The target is an LprI-like N-terminal domain-containing protein from Enterobacterales, annotated by its resemblance to a family of lysozyme inhibitors. The sequence used here may be only one domain of the whole protein. The binder is a nanobody, a single antibody domain that meets its target mainly through three loops, CDR1, CDR2 and CDR3. Everything said here about binding, structures and outcomes alike, comes from computed structure predictions and not from measurement, so whether any of these designs really binds is unknown. Residues are numbered sequentially along each chain as shown, not by an antibody scheme.

Target sequence: MKLFSVLSFFIILISASDKDKKNTNEIIEKCMNIKYSPDVIDCMMKKEKETKKAYNKEFEAYLKSELNQDEISRDKESFTKLAREAKEGWDLYSENECLAEAASYEKNNDGYNATYNICLIEKNTQRINYYKEHKH

Starting nanobody: QVQLVESGGGLVQSGDSLRLSCTASGRDSFIFDMGWYRQAPGKRRELVADIILRSSTNYADSVKGRFTISRDNTKDTVYLQMNSLKPEDTAVYYCNAVYLSDRKRYWGKGTQVTVSS

Predicted structure:
Amino acid sequence: MKLFSVLSFFIILISASDKDKKNTNEIIEKCMNIKYSPDVIDCMMKKEKETKKAYNKEFEAYLKSELNQDEISRDKESFTKLAREAKEGWDLYSENECLAEAASYEKNNDGYNATYNICLIEKNTQRINYYKEHKH
Amino acid sequence: QVQLVESGGGLVQSGDSLRLSCTASGRDSFIFDMGWYRQAPGKRRELVADIILRSSTNYADSVKGRFTISRDNTKDTVYLQMNSLKPEDTAVYYCNAVYLSDRKRYWGKGTQVTVSS
């Protein structure tokens, strides 16, 4: 039972990570065809903003879906508070992890900005998929 | 499997020029960072020059105005033109690349550059 459960979580995590990277690459593929590097960065920043909006929208849909379930209704205040705190935690984690990855480059060069935005697009997409898979 | 193959190193005299080249292979993905690091005996590996995305270049202060990096994206090849070489440029020069698909840095085996006075 315990060993089987650990293997299941491990397999799911590995598969989700590969899917998230593939989805990110598809989102920014057109950006990579741009010749002038600052325009590539602008393209990536636009994609990050779009996925951030989608992530925020998907969170609100997830929250609404969970709050409309009769079987969970007696814990609605606690669920709302903890779900929002979990989202704030994800936002802080995403920011710090993506800044840490970008830090291998000098601050604000094109490598820094590209790495930071690609990382955030990946985090936004990963969390969108989480909310979709956990809707009831 | 990713491979980076350097060429063009050697022994030269102070004031001479060398041209390094490096070709990456083994992964069908855009290389968003390609360039050169160097390591002299007893020192840490340091950035010499890179090309980020298609056109953004960076140089170490110690090589600005003497070294020029360029890239042929159709061949996944990066070049380092090294002019006005000095004994302090003596090092093993390592090609490296970061692929978009996994954002990992890959290294060549290095090529020795030796500048005698």
């Amino acid at each position: 039972m315990k060993l089987f459960s650990v293997l299941s979580f491990f397999i799911i995590l590995i598969s989700a990570s590969d899917k998230d990277k593939k989805n990110t690459n598809e989102i920014i593929e057109k950006c990579m065809n741009i010749k002038y590097s600052p325009d590539v960065i602008d393209c990536m920043m636009k994609k990050e903003k779009e996925t951030k909006k989608a992530y925020n929208k998907e969170f609100e849909a997830y929250l609404k879906s969970e709050l409309n379930q009769d079987e969970i209704s007696r814990d609605k205040e606690s669920f709302t508070k903890l779900a929002r705190e979990a989202k704030e935690g994800w936002d802080l984690y995403s920011e710090n992890e993506c800044l840490a990855e970008a830090a291998s480059y000098e601050k604000n060069n094109d490598g820094y900005n590209a790495t930071y935005n690609i990382c955030l697009i990946e985090k936004n997409t990963q969390r969108i998929n989480y909310y979709k898979e956990h809707k009831h | 499997q990713v491979q980076l193959v350097e060429s063009g190193g050697g022994l030269v005299q102070s004031g001479d020029s060398l041209r390094l080249s490096c070709t990456a292979s083994g992964r069908d993905s855009f290389i968003f960072d390609m360039g050169w690091y160097r390591q002299a005996p007893g020192k840490r590996r340091e950035l010499v020059a890179d090309i980020i995305l298609r056109s953004s270049t960076n140089y170490a202060d110690s090589v600005k105005g003497r070294f020029t990096i360029s890239r042929d994206n159709t061949k996944d090849t990066v070049y380092l033109q090294m002019n006005s070489l000095k004994p302090e440029d003596t090092a093993v020069y390592y090609c490296n690349a970061v692929y978009l698909s996994d954002r990992k840095r890959y290294w060549g085996k290095g090529t020795q550059v030796t500048v005698s006075s």

The site on the target is built mostly from helices, with a few loop residues between them. It has three kinds of surface. One is greasy, with Ile28, Met32, Val40, Ile41, Met44, Ala114 and Ile118. One is polar, centred on Ser37 and running to Tyr105, Asn109 and Asp110. The third is acidic, formed by Glu101 and Glu122, with the basic Lys21 not far away.

The starting nanobody spreads its three loops across these surfaces. In CDR1, Phe30 rests on target Met32, while Phe32 and Asp33 meet Tyr105. In CDR2, Ile52, Ser55 and Ser56 hydrogen-bond to Ser37, Leu53 lies against Ser37 and Val40, and Arg54 reaches the backbone of Met32. In CDR3, Leu100 sits on Ile28 and Met32, and Arg103 forms salt bridges with Glu101 and Glu122. This design is the first parent.

The first mutant carries two CDR2 edits, I52V and S56I. It is predicted to bind more weakly than the parent, which stays in place. Ile52 packs against target Tyr105, Asp110 and Gly111 and uses its backbone to hydrogen-bond to Ser37; Val52 keeps only light contact with Tyr105 and Gly111. Ser56 hydrogen-bonds to Ser37 and Asp110, whereas Ile56 merely packs against them. A likely reason is that isoleucine's side chain cannot replace the hydrogen bonds of serine, though the two edits are not separated.

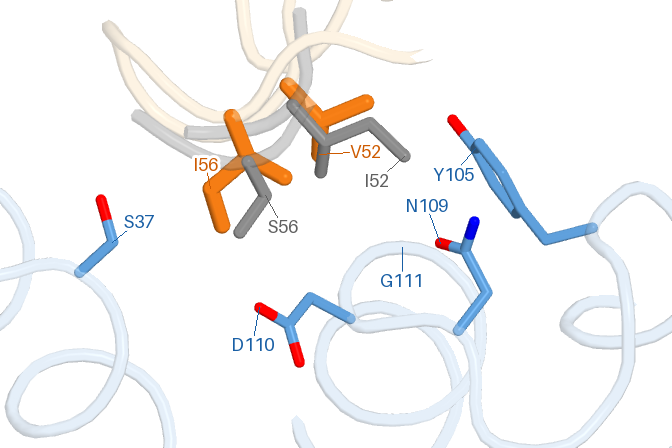
I52V and S56I in close-up, with the old side chains in gray, the new ones in orange and target residues Ser37, Tyr105, Asn109, Asp110 and Gly111 in blue. These views use one predicted model apiece and draw its polar contacts as dashes; the text goes by what most predictions agree on, which may be fewer bonds.

The next mutant combines R54K and S55A in CDR2 with R103L in CDR3. Predicted binding is again weaker, and the parent is unchanged. Lys54 still hydrogen-bonds to the backbone of target Met32 but no longer packs on Lys35. Ala55 loses all of serine's hydrogen bonds to Ser37, and Leu103 keeps its packing on Ile118 but not the salt bridges to Glu101 and Glu122. Leucine has no charge to offer two acids, which probably contributes to the loss.

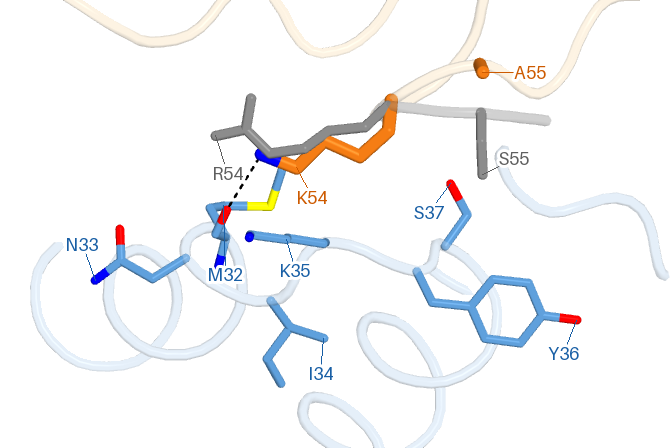
R54K and S55A beside target residues Met32, Asn33, Ile34, Lys35, Tyr36 and Ser37.

Now S55D in CDR2 is paired with L100I in CDR3. This mutant is predicted to bind more tightly, and both edits are carried forward into a new parent. Asp55 keeps every hydrogen bond that Ser55 makes to target Ser37. Ile100 still packs on Ile28 and Met32 and now also reaches Ile118. Nearby, Leu53 gains contact with Ala114, while Ile52 gives up Tyr105 and Gly111. Isoleucine is as greasy as leucine, so it plausibly suits this pocket, but the contacts alone cannot say which edit matters more.

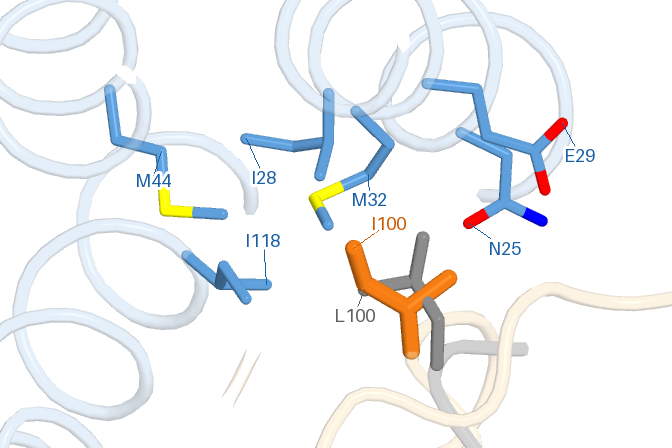
L100I in close-up, with target residues Asn25, Ile28, Glu29, Met32, Met44 and Ile118.

Three edits come together in the next mutant: D55S, which restores the starting residue in CDR2, and R103Y and R105P in CDR3. It is predicted to bind far more weakly, so the parent keeps Asp55, Arg103 and Arg105. In the parent, Arg103 pairs with target Glu101 and Glu122, and Arg105 hydrogen-bonds to Tyr105. The prediction for the mutant does not settle on a trustworthy placement, so its new contacts cannot be read. Removing two positive charges from an acidic area may well hurt, but no single edit can be blamed.

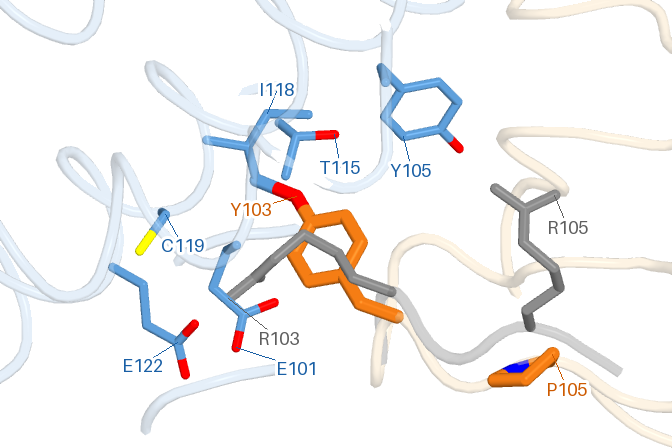
R103Y and R105P near target residues Glu101, Tyr105, Thr115, Ile118, Cys119 and Glu122.

F30Y in CDR1 joins R54W and D55T in CDR2. The mutant is predicted to bind more tightly than the parent and replaces it, so all three edits are kept. Tyr30 stays on target Met32 and adds Glu29. Trp54 packs on both Met32 and Lys35, and its side chain hydrogen-bonds to the backbones of Met32 and Ile34. Thr55 preserves the hydrogen bonds that Asp55 makes to Ser37. The broad aromatic surface of tryptophan is a reasonable explanation for part of the gain, although the three edits are untested apart.

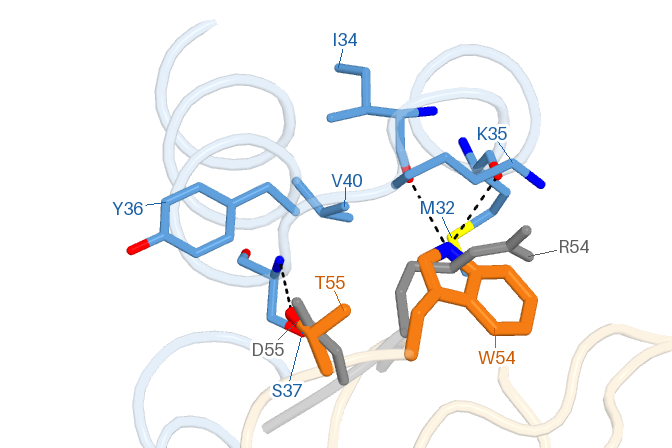
R54W and D55T in close-up with target residues Met32, Ile34, Lys35, Tyr36, Ser37 and Val40.

The following mutant takes I52Q in CDR2 together with S101T and R103F in CDR3. Its predicted binding is far weaker, and the parent stands. Gln52 gains a hydrogen bond to the backbone of target Gly111 and packing on Tyr105, but loses the backbone hydrogen bond to Ser37 and the packing on Asp110. Thr101 packs a little more firmly on Asn25. Phe103 lies on Thr115 and Ile118, without the salt bridges to Glu101 and Glu122. As with leucine at this position, an uncharged side chain leaves the two acids unpaired, a probable part of the cost.

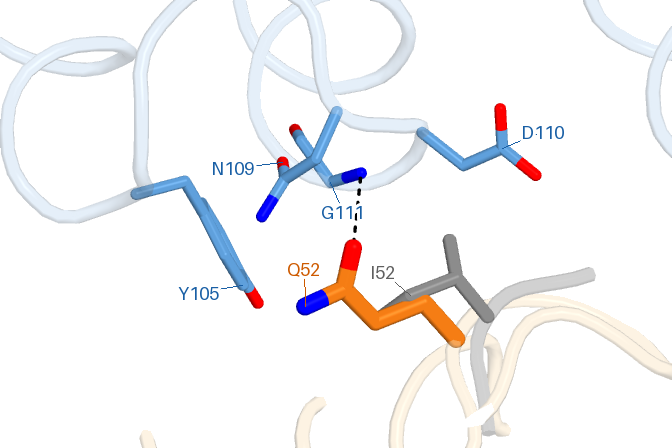
I52Q with target residues Tyr105, Asn109, Asp110 and Gly111.

D33S in CDR1 and V98R in CDR3 make up the next mutant. It is predicted to bind about as well as the parent, and with no clear advantage the edits are not carried forward. Ser33 retains the hydrogen bond to target Tyr105 but not the packing. Arg98, where valine makes only slight contact, packs on Tyr105 and hydrogen-bonds to it and to Thr115. Meanwhile Arg105 drops its own hydrogen bond to Tyr105. Gains and losses on the same polar patch may roughly cancel.

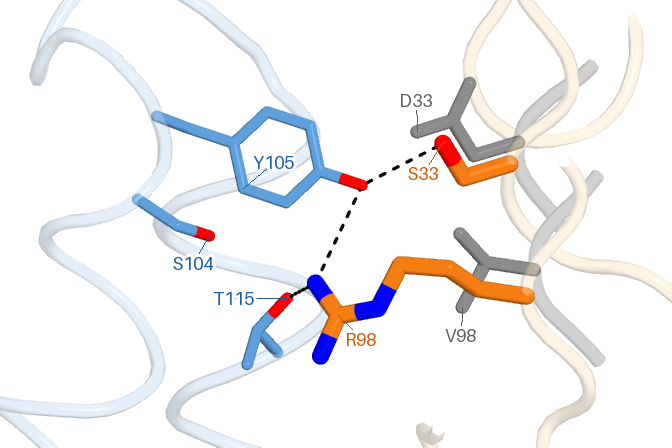
V98R and D33S around target residues Ser104, Tyr105 and Thr115.

L53R in CDR2 is tried with R105S in CDR3. The outcome is far weaker predicted binding, and the parent is retained. Leu53 packs on target Met32, Ser37, Val40 and Ile41, a largely greasy setting, while Arg105 hydrogen-bonds to Tyr105. The mutant has no reliable predicted placement, so there are no new contacts to interpret. Putting a charged arginine where leucine is surrounded by greasy side chains is a plausible cause, with the second edit still a possible contributor.

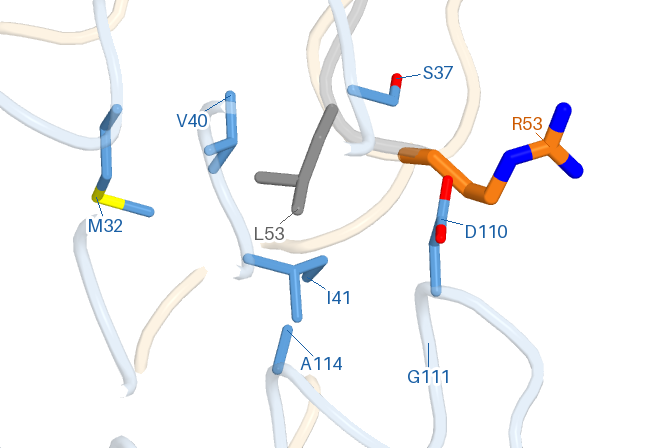
L53R in close-up with target residues Met32, Ser37, Val40, Ile41, Asp110, Gly111 and Ala114.

Another mutant pairs T55S in CDR2 with I100Q in CDR3. Binding is predicted to be far weaker, so Thr55 and Ile100 remain in the parent. Ser55 keeps two of threonine's three hydrogen bonds to target Ser37, losing the one from its side chain to the Ser37 backbone. Gln100 gains a hydrogen bond to Asn25 but leaves Met32 and Ile118, holding on only to Ile28. A polar side chain is probably a poor match for that greasy pocket.

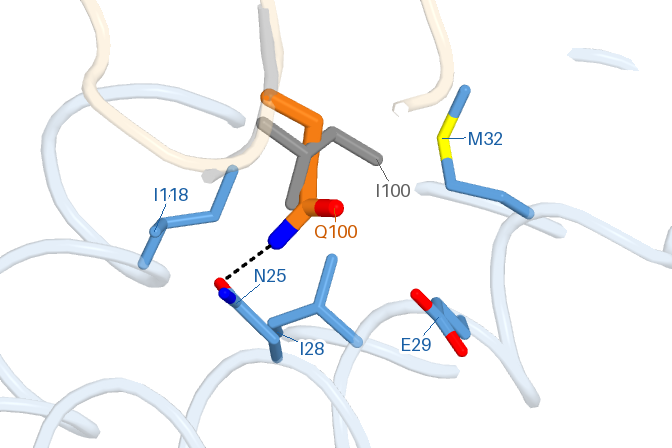
I100Q among target residues Asn25, Ile28, Glu29, Met32 and Ile118.

F32Y in CDR1 and N58Y in CDR2 each introduce a tyrosine. The mutant is predicted to bind more tightly, and it becomes the parent with both edits. Tyr32 keeps phenylalanine's packing on target Ala114 and Ile118, and adds packing on and a hydrogen bond to Thr115. Asn58 only grazes Asn109; Tyr58 packs on Asn109 and Asp110 and hydrogen-bonds to both the backbone and the side chain of Asp110. Tyrosine combines an aromatic ring with a polar hydroxyl, which likely suits this mixed surface, but the two contributions are not separated.

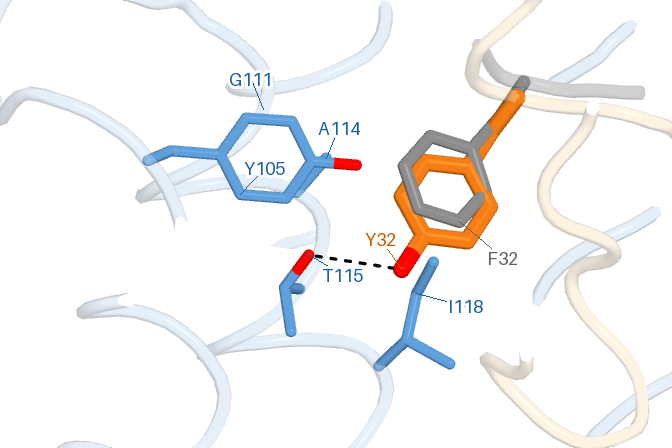
F32Y with target residues Tyr105, Gly111, Ala114, Thr115 and Ile118.

L53F and Y58M in CDR2 are combined with R103H in CDR3. This mutant is predicted to bind more weakly than the parent, which holds its place. Phe53 gives up target Ser37 but gains Met44 and Ala114. Met58 loses everything Tyr58 makes with Asp110 and just touches Asn109. His103 still packs on Ile118 and Cys119, yet forms no salt bridge. The larger greasy contact at position 53 evidently does not make up for the polar and charged contacts lost elsewhere.

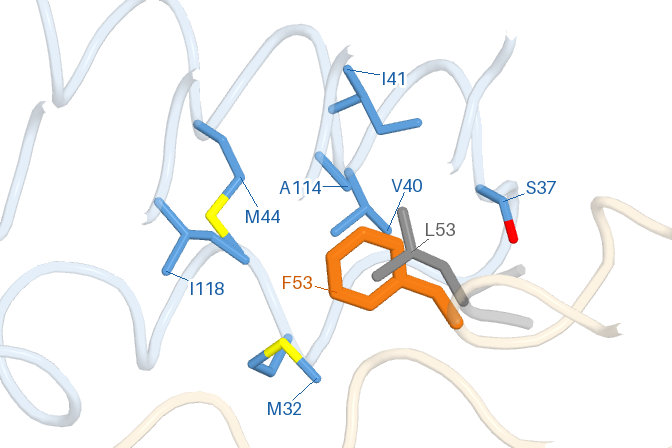
L53F in close-up with target residues Met32, Ser37, Val40, Ile41, Met44, Ala114 and Ile118.

In the next mutant both tyrosines change, through Y32M in CDR1 and Y58I in CDR2. Predicted binding is weaker, and the parent keeps its tyrosines. Met32 of the binder packs on target Tyr105 and Ala114, but loses Thr115 and Ile118. Ile58 gives up Asp110 entirely and has only slight contact with Asn109. Neither methionine nor isoleucine has a hydroxyl to hydrogen-bond with, which probably explains some of the drop.

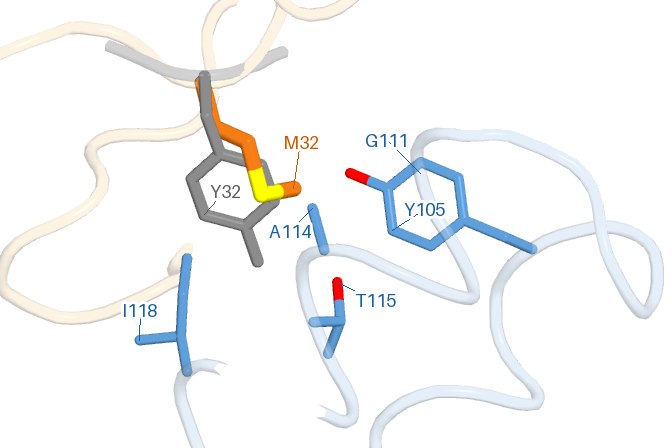
Y32M with target residues Tyr105, Gly111, Ala114, Thr115 and Ile118.

S101H and R103E both fall in CDR3. The mutant is predicted to bind far more weakly, and the parent carries on unchanged. Ser101 touches target Lys21 and Asn25 only lightly, whereas Arg103 holds the salt bridges to Glu101 and Glu122. No dependable placement is predicted for the mutant, so the new contacts are unknown. Glutamate would bring a negative charge towards two others, and repulsion is the likeliest reason, though S101H may also play a part.

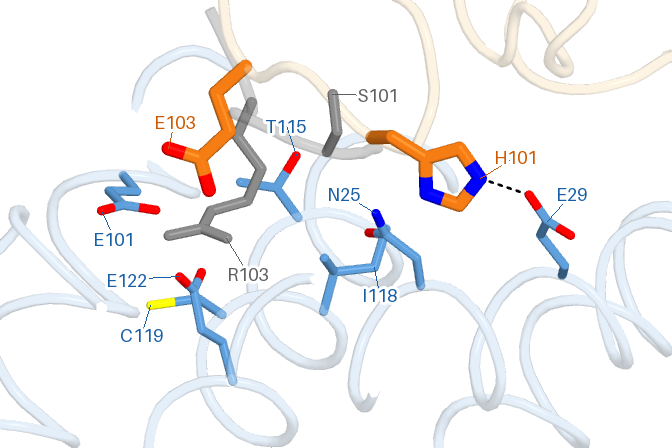
R103E and S101H near target residues Asn25, Glu29, Glu101, Thr115, Ile118, Cys119 and Glu122.

Y30M in CDR1 is joined by I100N in CDR3. The pair is predicted to bind far more weakly, and neither edit is adopted. Met30 stays on target Met32 but loses Glu29. Asn100 has only faint contact with Asn25, Ile28 and Met32, and none with Ile118. Tyr58 also loses its packing on Asp110 and its hydrogen bond to that side chain. As with glutamine, a polar residue at position 100 is probably a poor fit for a greasy pocket.

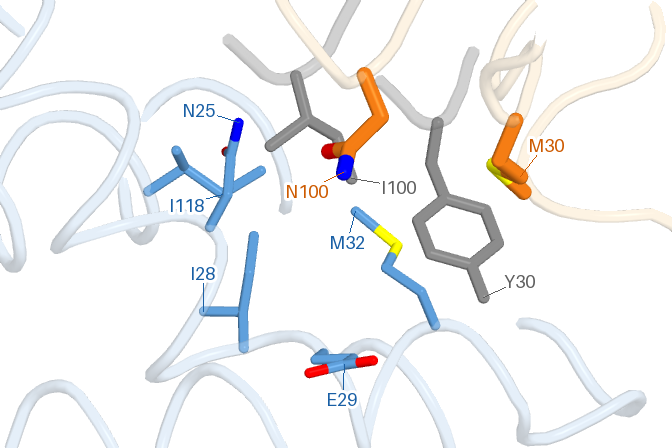
I100N and Y30M with target residues Asn25, Ile28, Glu29, Met32 and Ile118.

T55S and S56D are neighbouring edits in CDR2. Together they are predicted to bind far more weakly, and the parent remains. Ser55 now hardly meets target Ser37, where Thr55 makes several hydrogen bonds. Ser56 hydrogen-bonds to Asp110 and, through its backbone, to Ser37; Asp56 loses both and sits close to Asp110 with the same negative charge. Repulsion between the two acids is a likely cause, and the backbone hydrogen bond from Ile52 to Ser37 disappears as well.

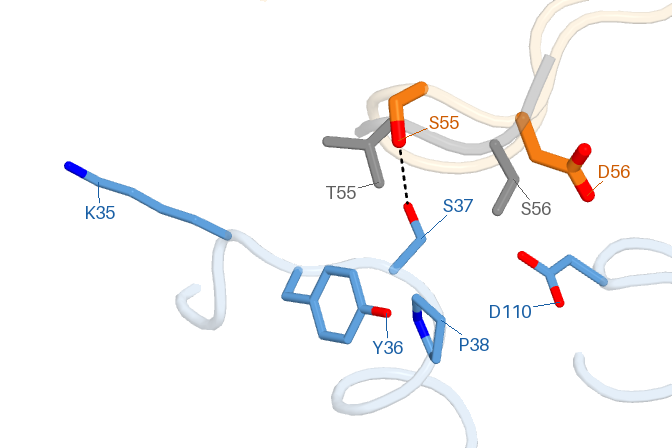
S56D and T55S beside target residues Lys35, Tyr36, Ser37, Pro38 and Asp110.

The best design is therefore the parent created by F32Y and N58Y. Relative to the starting nanobody it carries F30Y, F32Y, R54W, S55T, N58Y and L100I, and it is predicted to bind far more tightly.

Best design: QVQLVESGGGLVQSGDSLRLSCTASGRDSYIYDMGWYRQAPGKRRELVADIILWTSTYYADSVKGRFTISRDNTKDTVYLQMNSLKPEDTAVYYCNAVYISDRKRYWGKGTQVTVSS

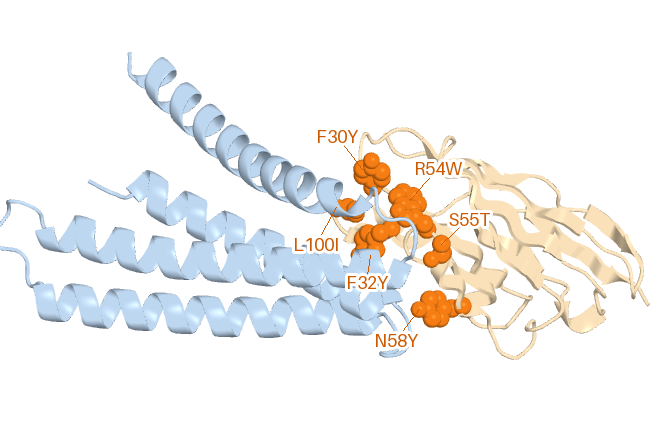
The whole complex of the best design, with the target in pale blue, the binder in pale orange and the side chains that differ from the start as orange spheres.

For this target, the predictions favor a binder that matches each kind of surface with its own chemistry. Against the acids Glu101 and Glu122, they favor arginine at position 103. Leucine, tyrosine, phenylalanine, histidine and glutamate all appear there in weaker mutants, though always alongside other edits. Against Ile28, Met32 and Ile118, position 100 wants a greasy side chain such as isoleucine; glutamine and asparagine both coincide with large predicted losses. Position 53 likewise seems to want leucine, with arginine the edit to avoid and phenylalanine no proven improvement.

Around Ser37 and Asp110, the aim is to keep the hydrogen bonds. Threonine at position 55 serves in the best design, and aspartate also works in an earlier parent, while alanine gives up the hydrogen bonds. Serine is harder to judge, since it works in the starting design but occurs in weaker mutants later. Position 56 favors serine over isoleucine or aspartate, and position 52 favors isoleucine over valine or glutamine, again with companion edits in every case.

Aromatic side chains do well around the rim: tyrosine at 30, 32 and 58, and tryptophan at 54. Methionine or isoleucine in place of these tyrosines goes with weaker predicted binding. Asp33 and Val98 look more tolerant, since changing both together leaves the prediction about level. The roles of positions 101 and 105 stay open, because their edits never appear without others. The broad lesson is to avoid negative charge near the target's acids and polar or charged side chains in its greasy pocket, and to treat each position's share as provisional until edits are tested singly.